The target is a PTS transporter subunit EIIB from *Fusobacterium*, possibly one domain of a longer protein; EIIB subunits pass phosphate along during bacterial sugar uptake. The binder is a nanobody, a single antibody domain that reaches its target through three loops, CDR1 to CDR3. All structures and outcomes given here are computed predictions; none has been measured in an experiment.

Target sequence: MKFFKNLFSKLNTEKNLDLDTVGDDMLLVIAKEYIEALGGKENIKNIYSCSTRLRVCLKENKIEKDKLIEKGAKKIIDLDDFNYQIVIGEKAIKLEENINRYLR

Starting nanobody sequence: QVQLVESGGGVVQTGDSLMLSCTVSGHTFSKYIVGWFRQTPRKQREFVAAIANRFGYTIYGNSVKGRFTVSRDNAKNMVYLRMNSLKPEDTAVYFCAVPTSYGGSFSDPNSYDYWGQGTQVTVSS

Modelled complex:
Amino acid sequence: MKFFKNLFSKLNTEKNLDLDTVGDDMLLVIAKEYIEALGGKENIKNIYSCSTRLRVCLKENKIEKDKLIEKGAKKIIDLDDFNYQIVIGEKAIKLEENINRYLR
Amino acid sequence: QVQLVESGGGVVQTGDSLMLSCTVSGHTFSKYIVGWFRQTPRKQREFVAAIANRFGYTIYGNSVKGRFTVSRDNAKNMVYLRMNSLKPEDTAVYFCAVPTSYGGSFSDPNSYDYWGQGTQVTVSS
């Protein structure tokens, strides 16, 4: 549906999301998007923040990098097939806190 | 142009359950946030609940947590508010609403750009 796609696109699309513009409690929405792009809660072995990055270890190589970029990741660094660094910027710690709310 | 239409309001007794529906039209329904608010005369709109993203993550106001449930049916472009254990204090006009950005807060009515007309819920003693 061309019309519905265009309207939906306005919420996300003319550029990738800038996490600096996201309200603190609305990071909860973005955190869920990150978990799903990492293959879901059960695929995440370990995730934590270091300054401006998320460091993540996955059980299976199911990372959806384009979705992470769309939702405010600046860059994805492949350490190996299961270990990644996701460059976030200033919101990395708060984003990780919200991700861990879902994981616990 | 986004239109929201609430339905399902009515008069019920204390302890009853009621389900409200919100139909969203003119908008891509994989909308990530739909909020429910309620208003009594001479008071500001109170946050009730929100469903936030295509995965169905839900948020509740403290006064309704444990009693109300929000859900969505993406195929029907509908969001539902199931209200259990209703009290006279739940009497209000209920509104659904959508924002156009992530810049606000779920509980702040000013974060929402499009609103329905509202549906009356009256809980008698």
């Amino acid at each position: 549906m061309k019309f519905f796609k265009n309207l939906f696109s306005k919420l996300n699309t003319e550029k990738n999301l800038d996490l600096d513009t996201v309200g603190d409690d609305m990071l909860l929405v973005i955190a869920k998007e990150y978990i799903e792009a990492l293959g879901g809660k059960e695929n995440i072995k370990n995730i934590y923040s270091c300054s401006t990055r998320l460091r993540v270890c996955l059980k299976e190589n199911k990372i959806e990098k384009d979705k992470l970029i769309e939702k405010g990741a600046k860059k994805i660094i492949d350490l190996d097939d299961f270990n990644y660094q996701i460059v976030i910027g200033e919101k990395a710690i708060k984003l990780e806190e919200n991700i861990n709310r879902y994981l616990r | 142009q986004v239109q929201l239409v609430e339905s399902g309001g009515g008069v019920v007794q204390t302890g009853d359950s009621l389900m409200l529906s919100c139909t969203v039209s003119g908008h891509t329904f994989s909308k990530y946030i739909v909020g429910w608010f309620r208003q009594t005369p001479r008071k500001q709109r109170e946050f009730v609940a929100a469903i936030a993203n295509r995965f169905g993550y839900t948020i509740y106001g403290n006064s309704v947590k444990g009693r109300f449930t929000v859900s969505r049916d993406n195929a029907k472009n509908m969001v539902y508010l199931r209200m259990n254990s209703l009290k006279p204090e739940d009497t209000a006009v209920y509104f659904c609403a959508v924002p156009t950005s992530y810049g606000g807060s779920f509980s702040d009515p000013n974060s929402y750009d499009y609103w329905g007309q509202g549906t009356q819920v009256t809980v008698s003693s």

Residues are numbered sequentially along each chain, so nanobody positions follow no antibody numbering scheme.

The site on the target combines a greasy patch with charged surroundings. Leu17, Val22, Met26, Leu28, Val29 and Ile30 supply the nonpolar surface. Asp25, Glu33 and Glu36 bring negative charge, while Lys32, Lys67 and Lys71 bring positive charge. In the starting design, CDR2 lies towards Lys32, Glu33 and Glu36, and CDR3 covers Met26, Val29 and the loop around Val22 and Gly23. The first parent is this starting design.

## Candidate 1: Y57V and F106M

The replacements Y57V in CDR2 and F106M in CDR3 are together computed to be strongly favorable, and both carry forward. Tyr57 touches the target's Leu28 and Tyr102; Val57 sits against Val29 and Lys32 instead. Met106 keeps Phe106's contacts with Asp25, Met26 and Val29, and its backbone gains a hydrogen bond to Asp25. The binder also shifts as a whole, bringing Ala52 and Phe55 onto Val29. Smaller, more flexible side chains may allow this closer fit, but the two effects cannot be separated.

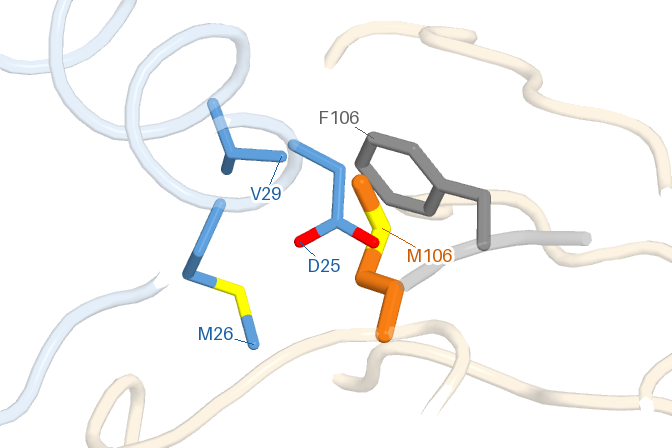
F106M beside the target's Asp25, Met26 and Val29, with the old side chain in gray, the new one in orange and target residues in blue. Each close-up shows one of several predicted models, with close polar atoms joined by dashes; some don't hold up in repeat predictions, and the text doesn't count them.

## Candidate 2: S101K and M106V

Next, S101K and M106V, both in CDR3, are predicted to bind worse as a pair, so the parent stays. Neither Ser101 nor Lys101 holds a steady contact with the target. Val106 keeps the backbone hydrogen bond to Asp25 and the contacts with Asp25 and Met26, but loses Val29. Elsewhere, Arg54 gives up its salt bridge with Glu36. The shorter Val106 probably fills the greasy patch less well, though S101K may share the blame.

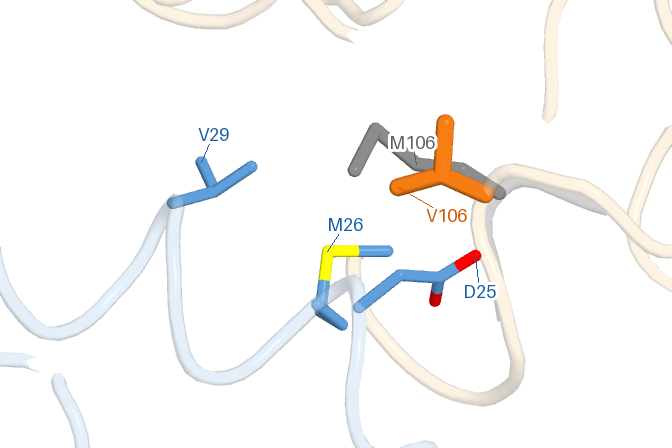
M106V beside the target's Asp25, Met26 and Val29.

## Candidate 3: N53V and F55Y

With N53V and F55Y, both in CDR2, predicted affinity rises, and the pair joins the parent. Position 53 has no steady target contact before or after. Phe55 lies against Val29, Lys32 and Glu33; Tyr55 retains all three and adds hydrogen bonds to Glu33 and Glu36. A ring carrying a hydroxyl plausibly suits this spot, where nonpolar surface meets acidic side chains. Any contribution from N53V is not visible in the contacts.

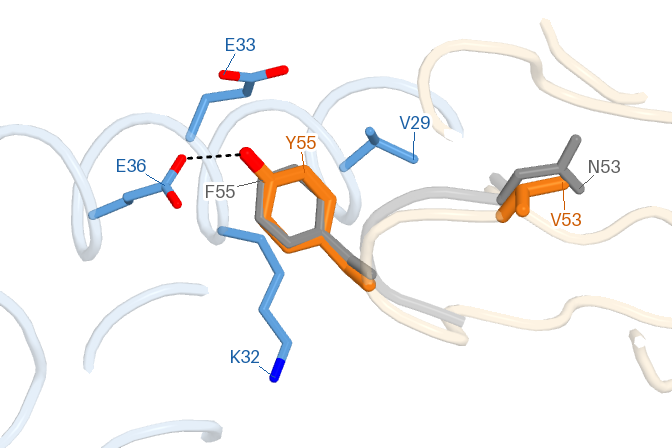
N53V and F55Y near the target's Val29, Lys32, Glu33 and Glu36.

## Candidate 4: Y55F and V57F

Y55F and V57F, again in CDR2, are predicted to weaken binding greatly, and neither is kept. Phe55 still covers Val29, Lys32 and Glu33 but lacks Tyr55's hydrogen bonds to the two glutamates. Phe57 trades Lys32 for Leu28 while staying on Val29. The disturbance reaches CDR3: Tyr102 leaves Met26, Met106 leaves Val29, and Ser107 loses its hydrogen bond to Asp25. The bulk of Phe57 may push the loops out of place, although the missing hydroxyl could also contribute.

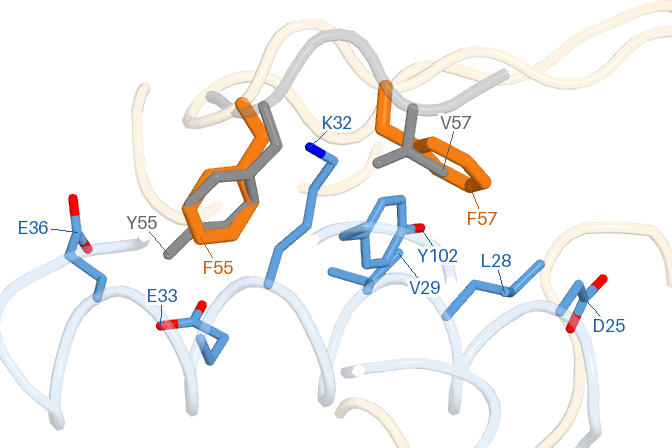
Y55F and V57F near the target's Asp25, Leu28, Val29, Lys32, Glu33, Glu36 and Tyr102.

## Candidate 5: V57P and Y102T

The combination of V57P in CDR2 and Y102T in CDR3 is computed to be highly unfavorable, leaving the parent unchanged. In the parent, Val57 touches Val29 and Lys32, while the binder's Tyr102 spans Leu17, Met26, Val29, Ile30 and Glu33, with a hydrogen bond to Glu33. The model does not place the new side chains reliably, so their contacts cannot be described. Threonine is much smaller than tyrosine and has no ring, which could leave the greasy patch poorly covered.

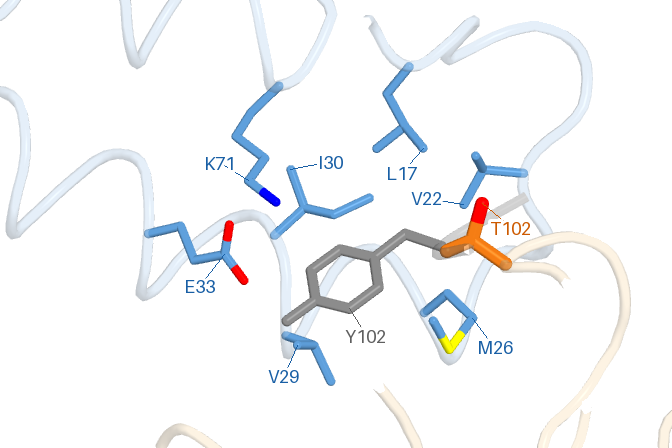
Y102T near the target's Leu17, Val22, Met26, Val29, Ile30, Glu33 and Lys71.

## Candidate 6: Y55F and G104H

Y55F in CDR2 and G104H in CDR3 are together expected to reduce affinity, and the parent is retained. Phe55 keeps the contacts with Val29, Lys32 and Glu33 but not the hydrogen bonds to Glu33 and Glu36. Gly104 pairs through its backbone with Thr21 and Gly23. His104 keeps the Gly23 link, reaches the backbone of Thr21 with its side chain, and touches Val22. Since His104 makes more contacts, the lost hydroxyl at position 55 is the likelier weakness, but this pair does not prove it.

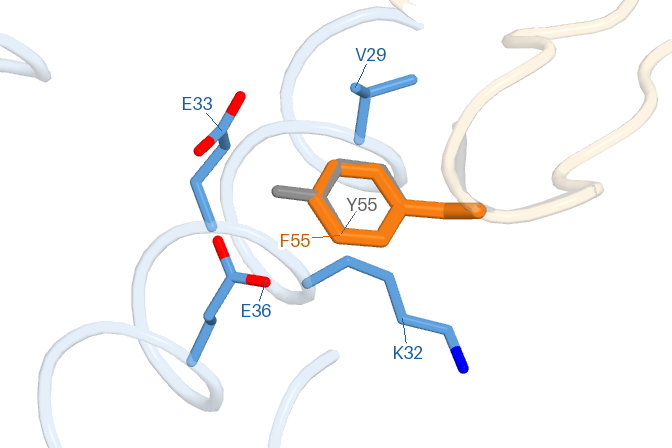
Y55F near the target's Val29, Lys32, Glu33 and Glu36.

## Candidate 7: I59L and Y102F

I59L in CDR2 and Y102F in CDR3 leave predicted affinity about where it was, and the parent stays. Ile59 and Leu59 both rest against Asp25. Phe102 holds on to Leu17, Met26, Val29 and Glu33, while giving up Ile30 and the hydrogen bond to Glu33. The near-even result suggests that the aromatic ring at position 102 matters more than its hydroxyl, unless I59L masks a small loss.

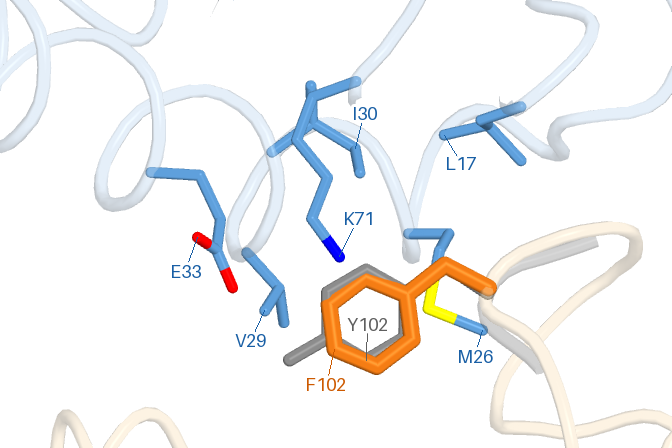
Y102F near the target's Leu17, Met26, Val29, Ile30, Glu33 and Lys71.

## Candidate 8: I33Y and Y102S

I33Y in CDR1 and Y102S in CDR3 are predicted to bind far worse than the parent, which is kept. Tyr33 touches Met26 just as Ile33 does. Ser102, by contrast, only grazes Leu17, Met26 and Lys71, where Tyr102 covers a broad nonpolar area. Tyr55 also loses its hydrogen bond to Glu33, and Gly104 its backbone link to Thr21. Serine is probably too small and polar to replace the ring, though the bulkier Tyr33 may add to the cost.

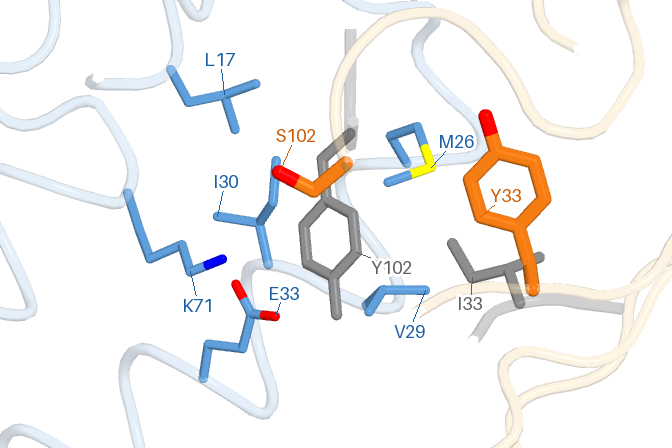
I33Y and Y102S near the target's Leu17, Met26, Val29, Ile30, Glu33 and Lys71.

## Candidate 9: Y55L and I59T

For Y55L and I59T, both in CDR2, predicted affinity falls sharply, and neither is carried forward. Leu55 stays on Lys32 and Glu33 and gains a backbone hydrogen bond to Lys32, but it leaves Val29 and loses the hydrogen bonds to Glu33 and Glu36. Thr59 makes only marginal contact with Asp25, where Ile59 rests firmly. Leucine can offer neither a ring nor a hydroxyl, a plausible reason for part of the drop.

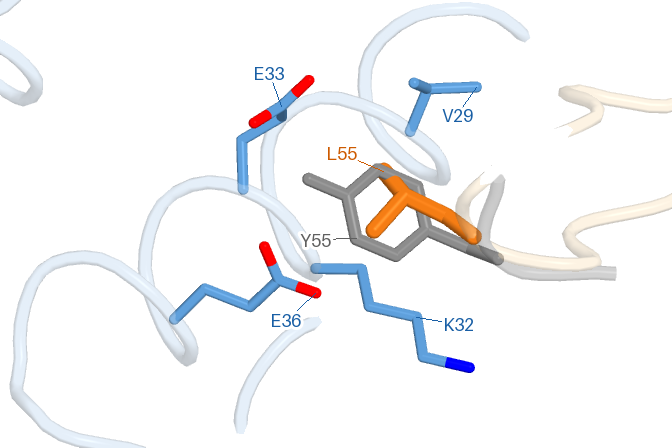
Y55L near the target's Val29, Lys32, Glu33 and Glu36.

## Candidate 10: Y102W and G104M

Y102W and G104M, two CDR3 replacements, are computed to be unfavorable together, and the parent remains. Trp102 keeps Met26, Val29, Ile30 and Glu33 and adds Lys71, but drops Leu17 and the hydrogen bond to Glu33. Met104 loses Gly104's backbone links to Thr21 and Gly23, keeping only faint contacts nearby. Ser107 also loses its hydrogen bond to Asp25. The larger side chains may crowd this loop; which one does more harm is unclear.

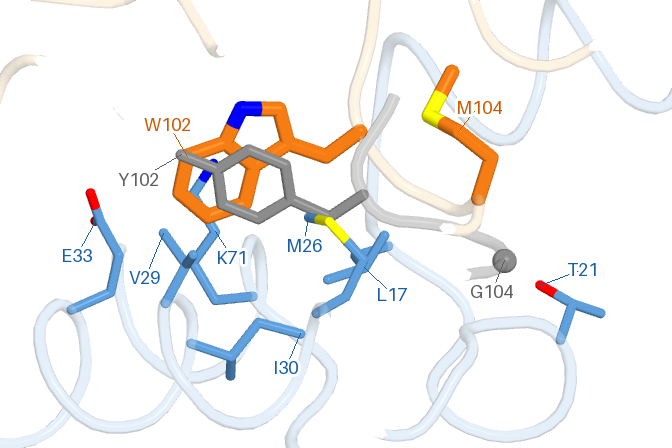
Y102W and G104M near the target's Leu17, Thr21, Met26, Val29, Ile30, Glu33 and Lys71.

## Candidate 11: Y55L and I59A

Y55L returns, now with I59A, and the pair is predicted to weaken binding by a wide margin. The parent is unchanged. Leu55 again exchanges the tyrosine's contact with Val29 and its hydrogen bonds to Glu33 and Glu36 for a backbone hydrogen bond to Lys32. Ala59 has no steady target contact, so Ile59's hold on Asp25 disappears. Alanine is probably too short to reach, adding to whatever Y55L costs.

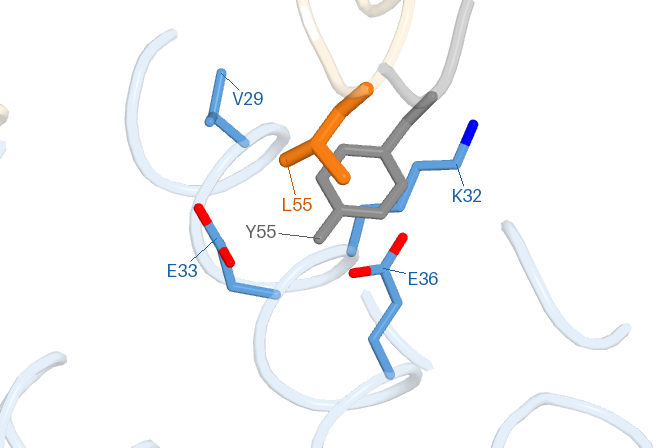
Y55L near the target's Val29, Lys32, Glu33 and Glu36, here from the candidate that also carries I59A.

## Candidate 12: G56D and P99S

G56D in CDR2 and P99S in CDR3 are expected to enhance affinity, and both enter the parent. Neither position touches the target steadily, before or after. Around them, Val57 gains Leu28, but Tyr102 loses its hydrogen bond to Glu33, Gly104 loses its backbone link to Thr21, and Arg54 comes close to the like-charged Lys67. These contacts do not explain the improvement, and the two replacements cannot be told apart.

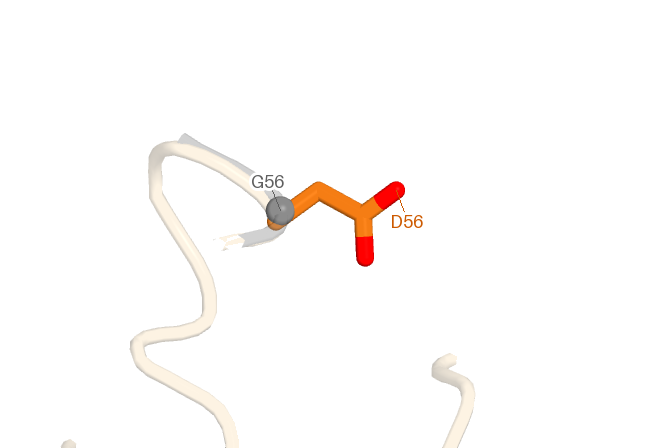
G56D, which has no target residue close enough to be drawn.

## Candidate 13: I33Y and G103K

I33Y in CDR1 and G103K in CDR3 are computed to be very unfavorable, so the parent stands. Tyr33 keeps Ile33's contact with Met26. Gly103 only brushes Leu17, Thr21 and Val22, whereas Lys103 settles on Thr21. Tyr102 even gains Ile30, Lys71 and a hydrogen bond to Glu33. The contacts therefore do not account for the large loss; strain from two bulkier side chains is one possibility.

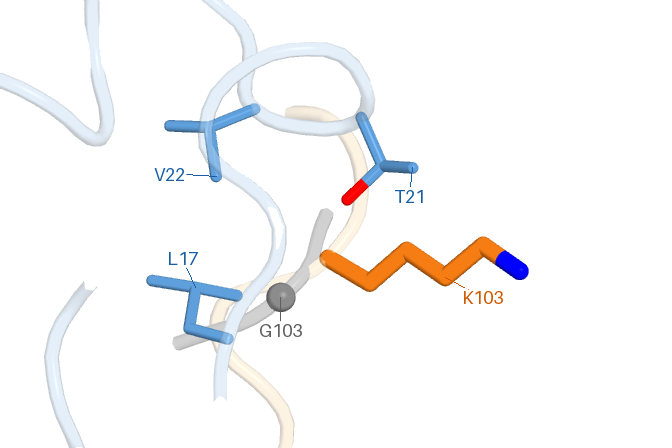
G103K near the target's Leu17, Thr21 and Val22.

## Candidate 14: Y102M and G104M

With Y102M and G104M, both in CDR3, the model predicts much weaker binding, and the parent is kept. Met102 still touches Leu17, Met26 and Glu33 but loses Val29. Met104 preserves Gly104's backbone link to Gly23. The flexible methionine, though nonpolar, seems a poor substitute for the flat ring of Tyr102, with G104M a possible second cause.

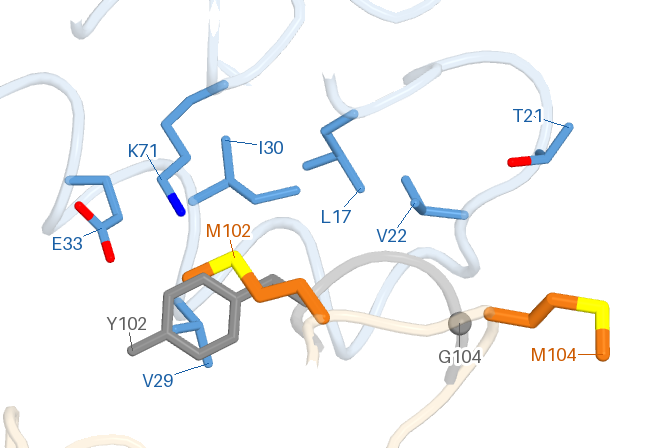
Y102M and G104M near the target's Leu17, Thr21, Val22, Val29, Ile30, Glu33 and Lys71.

## Candidate 15: I33V and Y55L

I33V in CDR1 and Y55L in CDR2 are predicted to bind worse than the parent, which does not change. Val33 maintains the contact with Met26. Leu55 once more loses Val29 and the hydrogen bonds to Glu33 and Glu36, gaining a backbone hydrogen bond to Lys32. Arg54 forms a salt bridge with Glu33, and Tyr102 regains its hydrogen bond to that residue, yet these gains do not appear to compensate for the lost tyrosine.

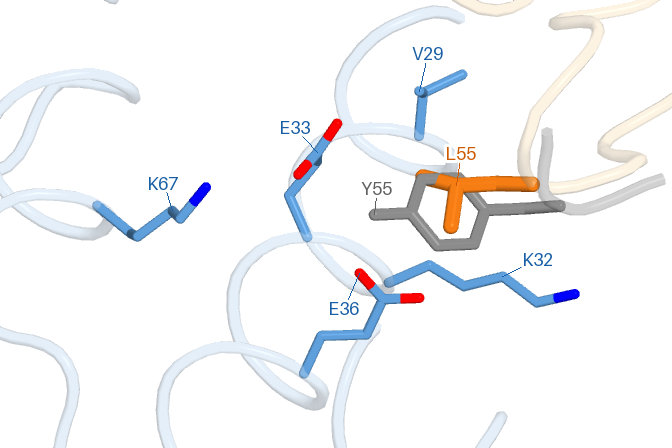
Y55L near the target's Val29, Lys32, Glu33, Glu36 and Lys67.

## Candidate 16: R54D and S101A

R54D in CDR2 and S101A in CDR3 are expected to reduce affinity, and the parent is retained. Arg54 forms a salt bridge with Glu36, despite lying near the like-charged Lys67. Asp54 has no steady target contact. Ser101 and Ala101 both just graze Met26. Reversing the charge beside Glu33 and Glu36 is the likely problem, since an acidic side chain would be repelled there.

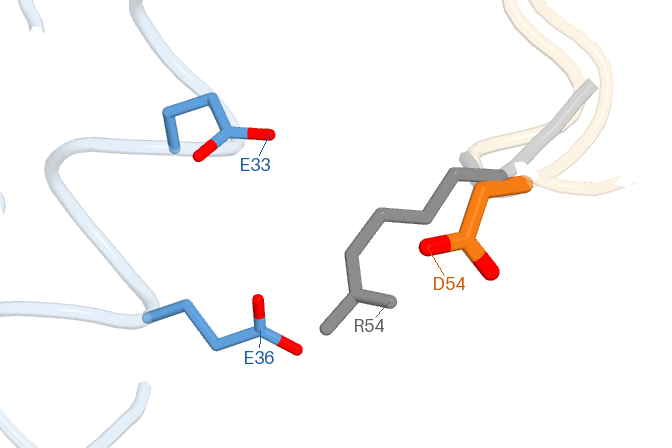
R54D near the target's Glu33 and Glu36.

## Candidate 17: Y55W and I59L

Y55W and I59L, both in CDR2, give a predicted affinity about equal to the parent's, and the parent is kept. Trp55 touches Lys32, Glu33 and Glu36 and keeps a hydrogen bond to Glu33, but leaves Val29 and loses the hydrogen bond to Glu36. Leu59 stays against Asp25. Tryptophan also combines a ring with hydrogen-bonding ability, which may be why it holds up here.

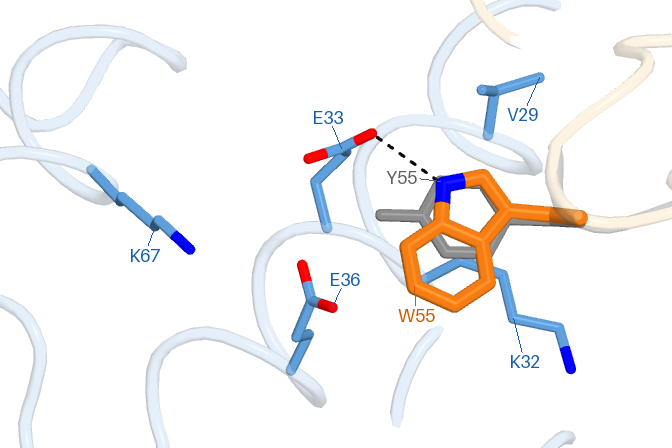
Y55W near the target's Val29, Lys32, Glu33, Glu36 and Lys67.

## The best design

The overall best is the parent set by G56D and P99S. It differs from the starting design by N53V, F55Y, G56D, Y57V, P99S and F106M, and is predicted to bind far better.

Final nanobody sequence: QVQLVESGGGVVQTGDSLMLSCTVSGHTFSKYIVGWFRQTPRKQREFVAAIAVRYDVTIYGNSVKGRFTVSRDNAKNMVYLRMNSLKPEDTAVYFCAVSTSYGGSMSDPNSYDYWGQGTQVTVSS

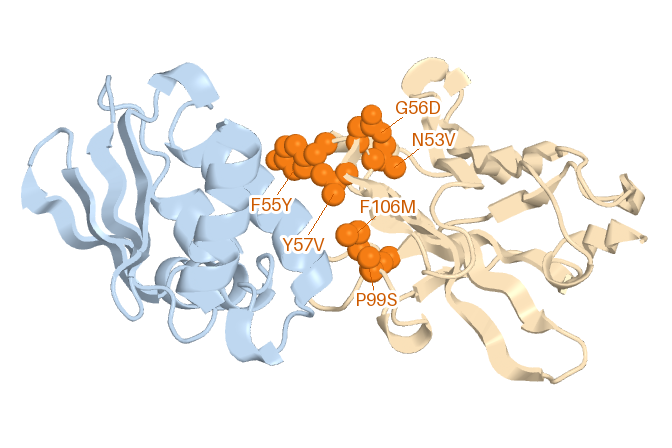
The whole final complex, with the target in pale blue, the binder in pale orange and the side chains that differ from the start as orange spheres.

## What this target wants from a binder

The predictions favor an aromatic side chain at binder position 102, over Leu17, Met26 and Val29. Tyrosine and phenylalanine perform about equally, while threonine, serine and methionine all accompany large losses. Tryptophan also does worse, though only tested beside G104M.

Position 55 favors a ring that can also hydrogen-bond with Glu33 or Glu36. Tyrosine serves well and tryptophan roughly matches it; phenylalanine and leucine fall short in every pairing tried.

Position 54 appears to need positive charge facing Glu36, and an acidic residue there is best avoided. Position 57 favors compact valine over tyrosine, phenylalanine or proline, although every comparison includes a second replacement. At position 106, methionine looks better than phenylalanine or valine, with the same reservation.

Position 59 favors isoleucine or leucine against Asp25; threonine and alanine fare badly, but only alongside Y55L. Isoleucine at position 33 is the safer choice, as tyrosine appears only in candidates with large losses. Glycine is likewise safer at positions 103 and 104. Ser105 and Ser107 both hydrogen-bond to Asp25 and are untested, so keeping them is prudent.

Finally, positions 53, 56 and 99 improve the predictions in pairs without touching the target steadily. Their benefit is worth keeping, but its cause remains open.